# Mutating a minibinder against UDP-glucose 4-epimerase

The starting design is an 86-residue helical minibinder that sits against a UDP-glucose 4-epimerase from the Terrabacteria group, using helices 2, 3 and 4 and the loop before helix 4. All structures and binding outcomes here are computed predictions, not measurements.

Target sequence: MAQDVSSARAVLLTGAAGRIGGNFFEHAKERYRFRLAHRDAAKLAAAAGEEHEAISLDVADPDACRAACDGIDTVVHLAADPSPEADFYGSLLDNNIKGTYNVFRAAADAGCRRIVYASSVHAVFAYPLDVQAKTDSPVRPANMYGVSKCFGEALAACFANDGLSSIAVRIGAYEAPWVHENPTAEAMAMYVSHRDLNQLLTRCVDADDVPFAIVHGVSDNRFKRLDLTSTRELLGYAPEDDGFALFGAGLRD

Starting binder: NEIIEKFKKQLEELAKKQEETGDYEELDEEFFEIVKEFVEDVKKSGEPNSKELVKEAIKLMHELAKEYYDDGDPFYYMVEWVRRSL

Co-folded model of the target and the binder:
Amino acid sequence: MAQDVSSARAVLLTGAAGRIGGNFFEHAKERYRFRLAHRDAAKLAAAAGEEHEAISLDVADPDACRAACDGIDTVVHLAADPSPEADFYGSLLDNNIKGTYNVFRAAADAGCRRIVYASSVHAVFAYPLDVQAKTDSPVRPANMYGVSKCFGEALAACFANDGLSSIAVRIGAYEAPWVHENPTAEAMAMYVSHRDLNQLLTRCVDADDVPFAIVHGVSDNRFKRLDLTSTRELLGYAPEDDGFALFGAGLRD
Amino acid sequence: NEIIEKFKKQLEELAKKQEETGDYEELDEEFFEIVKEFVEDVKKSGEPNSKELVKEAIKLMHELAKEYYDDGDPFYYMVEWVRRSL
């Protein structure tokens, strides 16, 4: 806990029952005062305990999003349908398009200082494998999930003009058993460990004077699909892991 | 098909467990073990229509993922693991 934080930043965390959200909460629960959001708050009650708050939130409901942002300093918006194969009308429209707009709109209307938005490597996934994407490279998604993340990046740029500091994080291949079981070079070039993404998200929440940014959420992989130069300069991001060193001995592609 | 019905039942049991605990780390490990078992079952069966079984399995996996992994996790890599394995 920082020295003069008699009241920690109030953080709304959507996707709090998910893999990234749950890990970030466990990492940062002594640093921030969390409002944890999931469609069913009961799933978050044990995690929230008495120190934090759990709420039910359907991001497709704009009135619920508005209420969820009341009193919040920073929104960390992770909630989304996770599948690149998701049907546009079946889930992407409501969760990733309408839901993302609703959260940005609500954060701005509530006077939140910042939103940290989970974009994805899928926003630039269609670049050839031998091209390292930069944060200012044109978006090039390969599927509708990626398109939905590009929409969220555009929202971040748009709402930054209205005084809502907005940081979009393109998250790589987040640590999981299936990521490193018989890994591919592509997966290792996009790898991001639990601790490195937790560091990056914390730096995104705490950064001073960032009106708008796109940042890259990969570890210090010796071959990187996503360039870290601007992310390091902007945030001091210092990833510690290298997917090739950890798992790359058995590469199949 | 017995392979896909077994897989479906295993995923349904996992979904019930998730509702009770919410521990995503344990969910990841069990989910992947169920997926690996499916791949081995298909390999051992010699099934001539393995592409249709994989397509149906991916659909079932996605239904579980969108129910319990609501933070945009890269489900893509599990699907690609299955495709590479078969």
């Amino acid at each position: 806990m920082a020295q003069d934080v008699s009241s920690a930043r109030a953080v709304l965390l959507t996707g709090a029952a998910g893999r990234i959200g749950g890990n970030f909460f466990e990492h940062a629960k002594e640093r921030y005062r969390f409002r944890l959001a999931h469609r069913d708050a009961a799933k978050l009650a044990a995690a929230a305990g008495e120190e934090h708050e759990a709420i039910s939130l359907d991001v497709a409901d704009p009135d619920a999003c508005r209420a969820a942002c009341d009193g919040i300093d920073t929104v960390v918006h992770l909630a989304a349908d996770p599948s690149p194969e998701a049907d546009f009308y079946g889930s992407l429209l409501d969760n990733n398009i309408k839901g993302t707009y609703n959260v940005f709109r609500a954060a701005a209307d509530a006077g939140c200082r910042r939103i940290v938005y989970a974009s994805s490597v899928h926003a630039v996934f269609a670049y050839p494998l031998d091209v390292q994407a930069k944060t200012d490279s044109p978006v090039r998604p390969a599927n509708m999930y990626g398109v939905s993340k590009c929409f969220g990046e555009a929202l971040a740029a748009c709402f930054a003009n209205d005084g809502l500091s907005s940081i979009a994080v393109r998250i790589g291949a987040y640590e999981a058993p299936w990521v490193h079981e018989n890994p591919t070079a592509e997966a290792m070039a996009m790898y991001v460990s639990h601790r490195d993404l937790n560091q990056l998200l914390t730096r995104c929440v705490d950064a001073d004077d960032v009106p708008f940014a796109i940042v890259h959420g990969v570890s210090d992989n010796r071959f990187k699909r996503l360039d870290l130069t601007s992310t390091r300069e902007l945030l001091g991001y210092a990833p510690e892991d290298d997917g090739f060193a950890l798992f790359g001995a058995g590469l199949r592609d | 098909n017995e392979i896909i019905e077994k897989f479906k039942k295993q995923l349904e049991e996992l979904a019930k467990k998730q509702e009770e605990t919410g521990d995503y780390e344990e969910l990841d490990e069990e989910f992947f073990e169920i997926v690996k078992e499916f791949v081995e079952d298909v390999k051992k069966s010699g099934e001539p229509n393995s592409k249709e079984l994989v397509k149906e399995a991916i659909k079932l996996m996605h239904e579980l993922a969108k129910e319990y992994y609501d933070d945009g996790d890269p489900f893509y890599y599990m699907v690609e693991w299955v495709r590479r394995s078969l």

In the binder's loop, D71 hydrogen-bonds to the backbone of target R19, I20 and G21. Binder D28, F32, Y69 and M78 gather around target W178, while binder H62, F75, Y76 and R83 line the target's D81–A86 loop. Every mutation below is in the binder and is made on the current lead, initially this design.

## Design 1

D70→E lengthens a loop residue that hydrogen-bonds to target H38. In helix 4, Y76→S removes a ring lying against target P84, H122 and F125, and M78→W enlarges a neighbor of target W178. The design ranks far worse and has no reliable pose. Lost aromatic packing or crowding could be responsible.

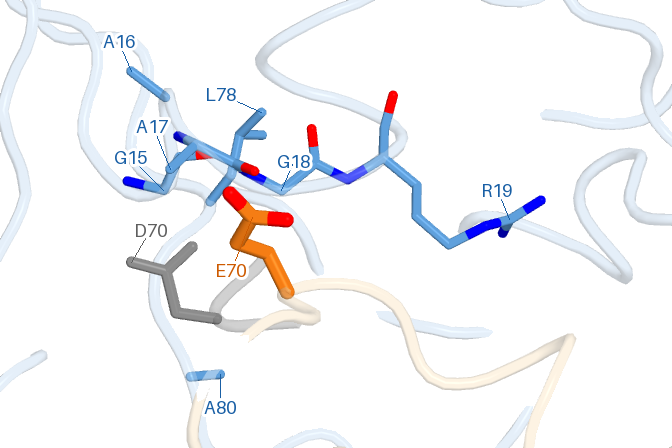
D70→E near target G15, R19 and A80, with the old side chain gray, the new one orange and target residues blue. In every panel, a dashed line is a polar contact in that particular model; only those that persist from model to model count as bonds in the text.

## Design 2

D70→E returns alongside D71→N, at the contact with the target's R19–G21 backbone, and D73→R, which replaces a salt-bridge partner of target R19. Binding is predicted to be much weaker. No convincing placement emerges; repulsion between the arginines is one possible cause.

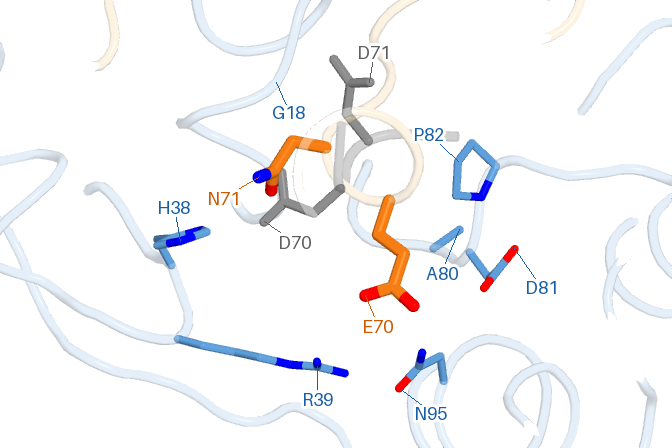
D71→N and D70→E, overlaid on the earlier pose near target G18, H38 and A80.

## Design 3

F32→M and Y69→D remove rings touching target W178, and D71→I puts a hydrocarbon at the target's R19–G21 backbone. This combination underperforms badly in silico, leaving the pose uncertain. It probably sacrifices both packing and hydrogen bonding.

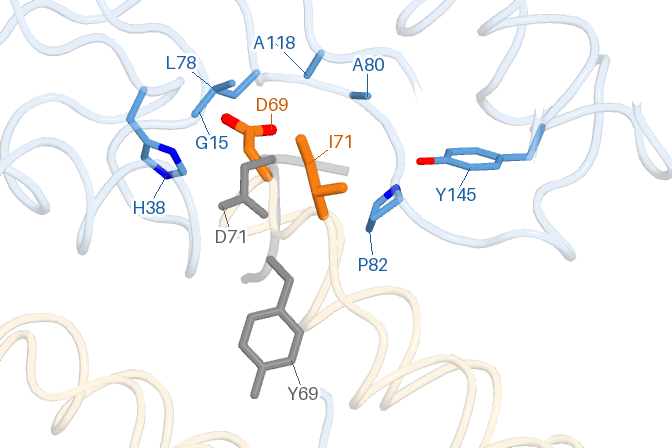
D71→I and Y69→D with target G15, H38, L78 and P82.

## Design 4

Y24→L and A65→F alter residues that graze the target, at G18 and R19 and at P82 respectively, while M78→V shortens a side chain against target W178. The design ranks worse. V78 keeps that contact, but L24 only brushes target A17 and F65 finds no stable partner. Binder W81 and R84 also lose hydrogen bonds to the target backbone, which may contribute.

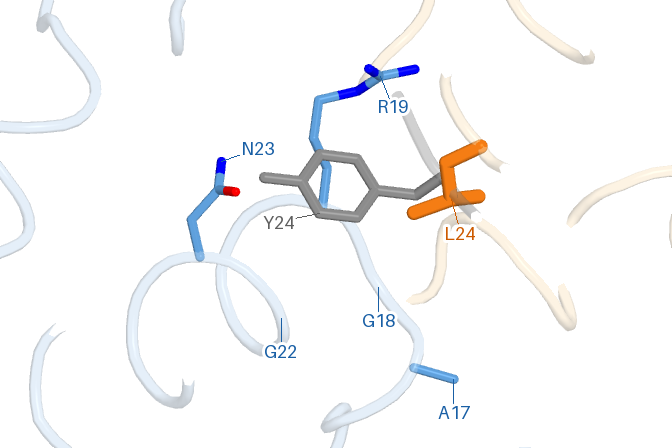
Y24→L beside target A17, G18 and R19.

## Design 5

In helix 2, Y24→F removes a hydroxyl near target G18, E29→F changes a contact with target P177, and F32→M replaces the ring on target P177, W178 and E181. The set is predicted to diminish binding. F24 settles against target A17–R19 and M32 keeps its partners, but F29 hardly reaches target P177 and binder D70 loses its bond to target H38. These losses may outweigh the new packing.

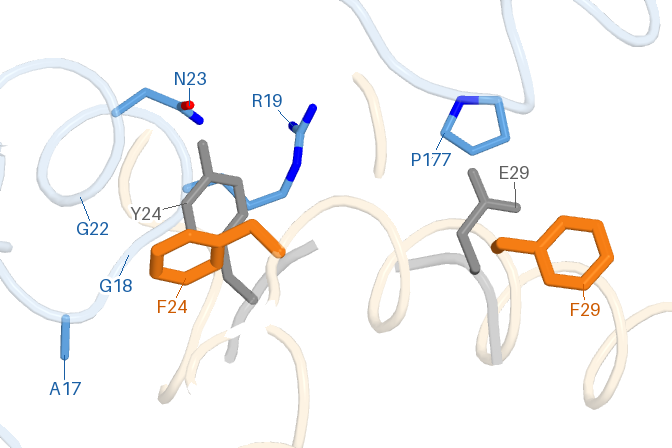
Y24→F and E29→F with target A17, R19 and P177.

## Design 6

I58→L changes a residue skimming target E85, F75→A trims the ring on target S83, and R84→N shortens a side chain reaching target N182 and T184. The design underperforms in silico. A75 still touches target S83, but N84 holds no lasting contact, suggesting a cost in reach and buried surface.

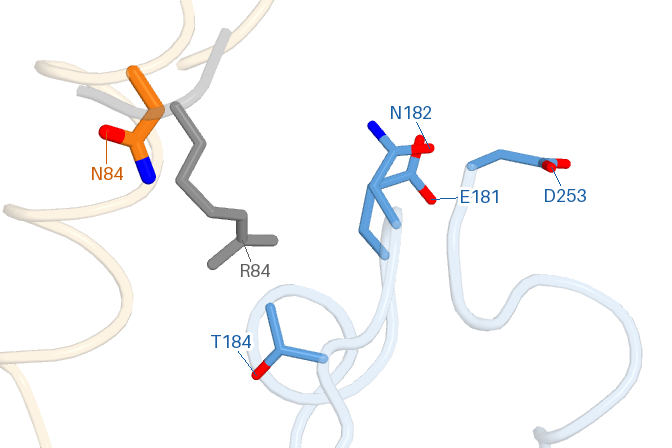
R84→N near target E181, N182 and T184.

## Design 7

V79→A shrinks a marginal contact with target E85, and W81→T removes an indole that rests on target E181 and bonds to its backbone. Predicted binding falls sharply, with no dependable pose. Helix 4 may need the larger side chains for its own packing as well as for the interface.

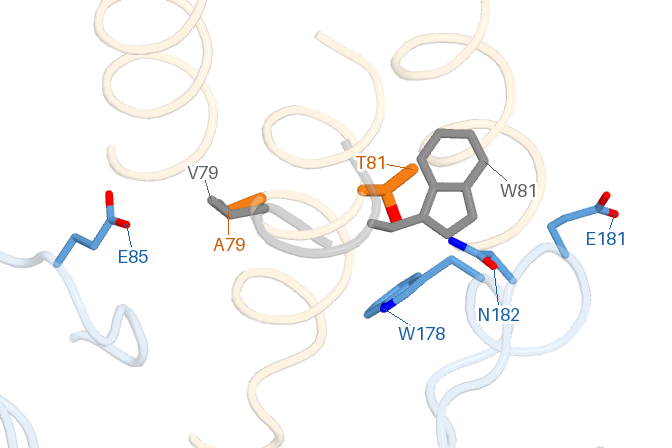
W81→T and V79→A with target E85, W178 and E181.

## Design 8

E29→W adds bulk against target P177, while W81→L replaces the indole at target E181. The result ranks far worse and cannot be placed confidently. Both designs lacking W81 fare poorly, hinting that it matters, though neither isolates it.

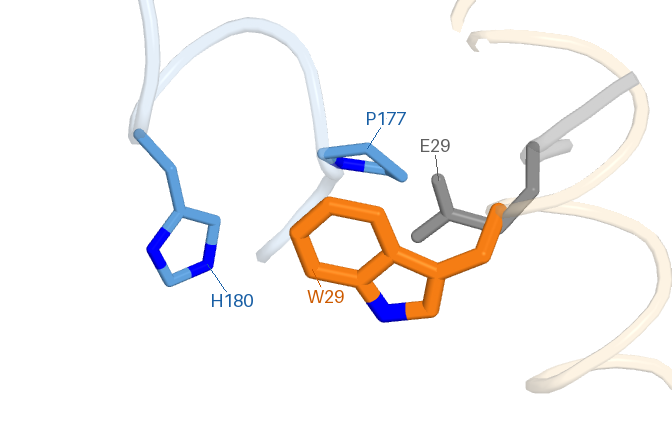
E29→W beside target P177 and H180.

## Design 9

Y24→F, near target G18, joins D70→N, which neutralizes the partner of target H38, and P74→S, which replaces a helix 4 proline grazing target R19 and W178. This design is predicted to bind more tightly and becomes the current lead.

N70 now hydrogen-bonds to the backbone of target G15, R19, I20 and G21, largely taking over from binder D71. An amide both donates and accepts hydrogen bonds, which plausibly suits this glycine-rich stretch. S74 hydrogen-bonds to target W178, and F24 lies against target A17–R19. All three mutations carry forward, their separate contributions unknown.

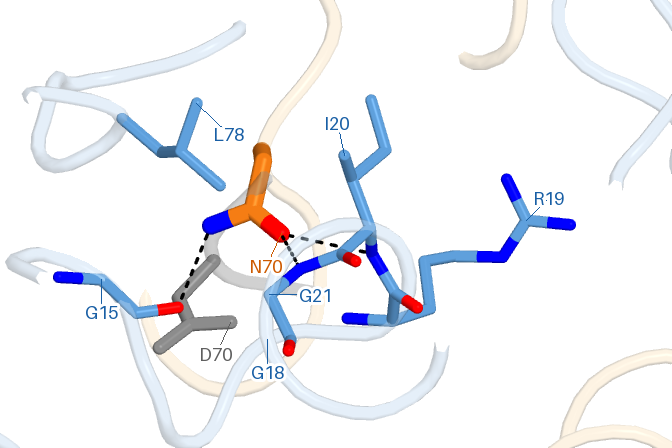
D70→N among target G15, R19, I20 and G21, with the old binder overlaid on the new pose.

## Design 10

F24→Y restores the hydroxyl beside target A17–R19, and H62→E replaces a helix 3 histidine bonded to target D81. The pair ranks far worse than the current lead. Y24 bonds to the backbone of target A17, while E62 bonds to target S83 and leaves target D81. Repulsion between those carboxylates is a possible explanation.

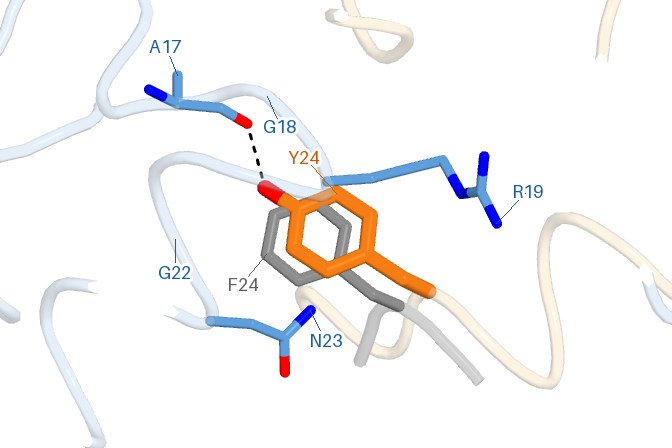
F24→Y beside target A17, G18 and R19.

## Design 11

In helix 4, Y77→Q removes a ring resting on target A173 and A187, and M78→L changes a contact with target W178. The design outperforms the current lead in silico and replaces it. L78 stays against the tryptophan, while Q77 makes only glancing contacts. The contacts do not explain the gain, although leucine's lower flexibility could help.

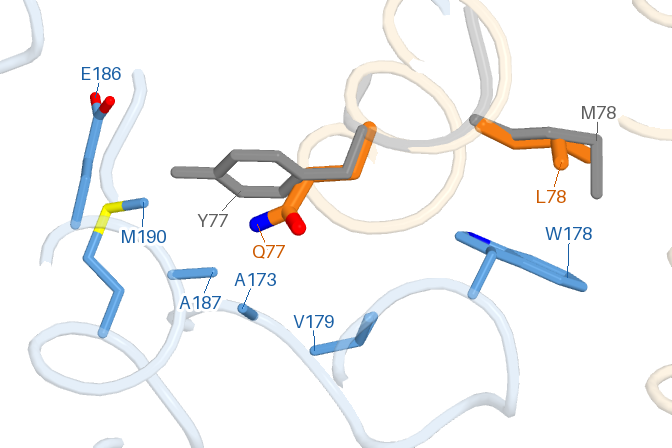
Y77→Q and M78→L with target A173, W178 and A187.

## Design 12

E20→K reverses a helix 1 charge with no stable target partner, I58→V trims a residue near target E85, and K66→Y replaces a lysine lying against target D81. Binding is predicted to be far weaker. The binder adopts a different pose, with Y66 against target A185 and F223, suggesting that the earlier arrangement is destabilized.

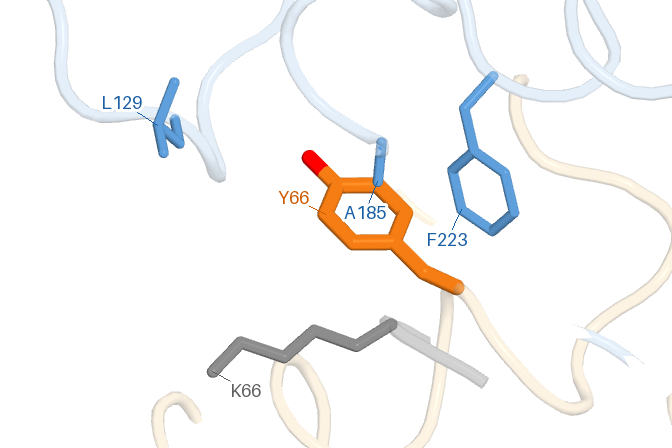
K66→Y with target L129, A185 and F223, with the old binder overlaid on the new pose.

## Design 13

F31→V shrinks a contact with target W178, H62→Q replaces the partner of target D81, and D73→Q changes a residue now bonded to target H122. The ranking is essentially unchanged, and the current lead stays. V31 only skims the tryptophan, Q62 bonds to target S83, and Q73 keeps its bond while reaching target M190. Neutral glutamine may suit position 62 better than glutamate, though gains and losses could be cancelling.

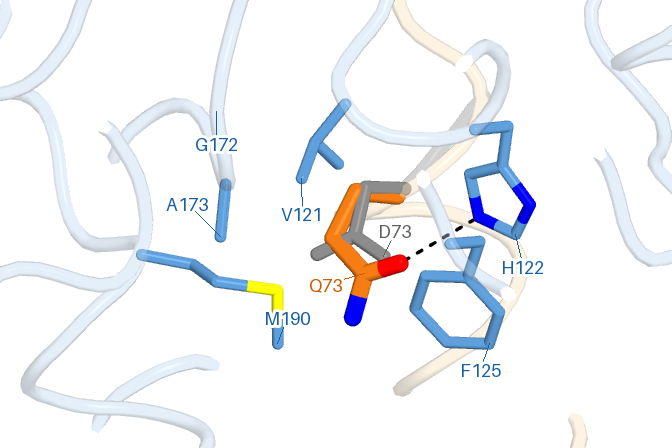
D73→Q among target V121, H122, A173 and M190.

## Design 14

D28→Y replaces the acid paired with target R19, L78→I reshapes a contact with target W178, and R83→K changes the base paired with target E85. Together they are predicted to diminish binding greatly. I78 and K83 retain their interactions, whereas Y28 touches target R19 without a salt bridge. Binder F31 and Y69 also leave target W178, so both lost charge pairing and disturbed packing may matter.

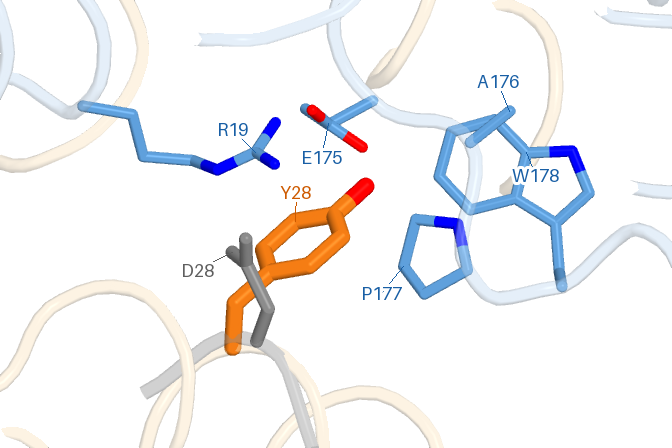
D28→Y near target R19, P177 and W178.

## Design 15

D28→F again removes the acid facing target R19, and Y69→D removes the loop ring on target R19 and W178. The design ranks far worse. F28 contacts target R19, P177 and W178, but D69 merely grazes target A80 and P82. Binder E25 picks up a salt bridge to target R19, apparently without compensating.

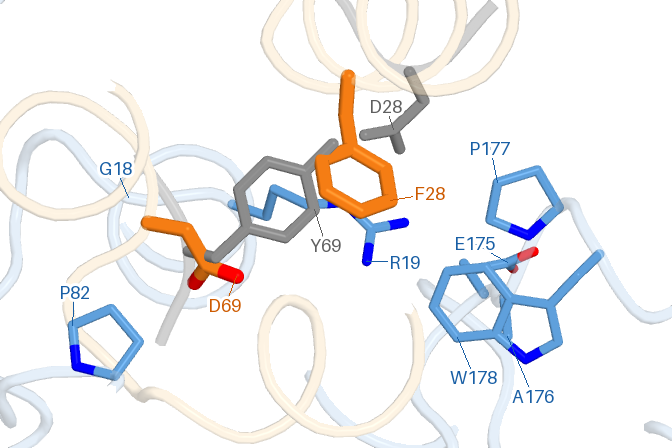
D28→F and Y69→D with target R19, P82 and W178.

## Design 16

In helix 3, K66→Y replaces the lysine against target D81, and E67→D shortens an acid linking target H38 and K43. The pair underperforms heavily in silico. Y66 meets target R39, D81 and N95, while D67 keeps the salt bridge to target K43 but loses the hydrogen bond to target H38. Shorter reach, or the loss of positive charge near target D81, may be responsible.

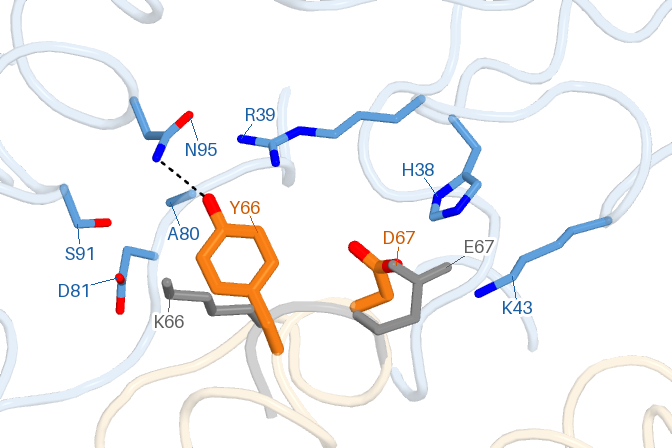
K66→Y and E67→D with target H38, K43, D81 and N95.

## The final design and what the target favors

Design 11 is the best overall and ranks far better than the start, with a confidently predicted interface. It carries Y24→F, D70→N, P74→S, Y77→Q and M78→L.

Final binder: NEIIEKFKKQLEELAKKQEETGDFEELDEEFFEIVKEFVEDVKKSGEPNSKELVKEAIKLMHELAKEYYNDGDSFYQLVEWVRRSL

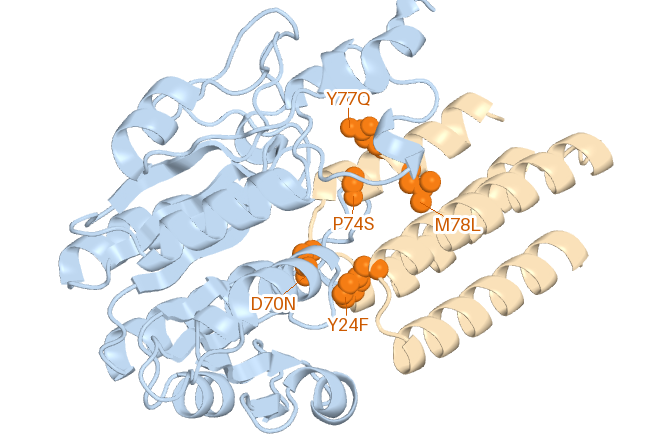
The final complex, with the target pale blue, the binder pale orange and side chains that differ from the start as orange spheres.

Because mutations come in groups, preferences at single positions remain inferences. The predictions favor a polar binder loop, with an amide at 70 bonding to the target's G15–G21 backbone and acids at 28 and 71 pairing with target R19. Around target W178, they favor binder aromatics at 32 and 69, leucine at 78 and a small polar residue at 74. Binder F24 and Y76 supply further ring packing, while position 77 needs no ring. Binder H62 and K66 face target D81, and E67 reaches target H38 and K43.

The predictions disfavor combinations that put an aromatic at binder position 28 or 66, place an acid at 62 or 69, or replace D71, Y76 or W81.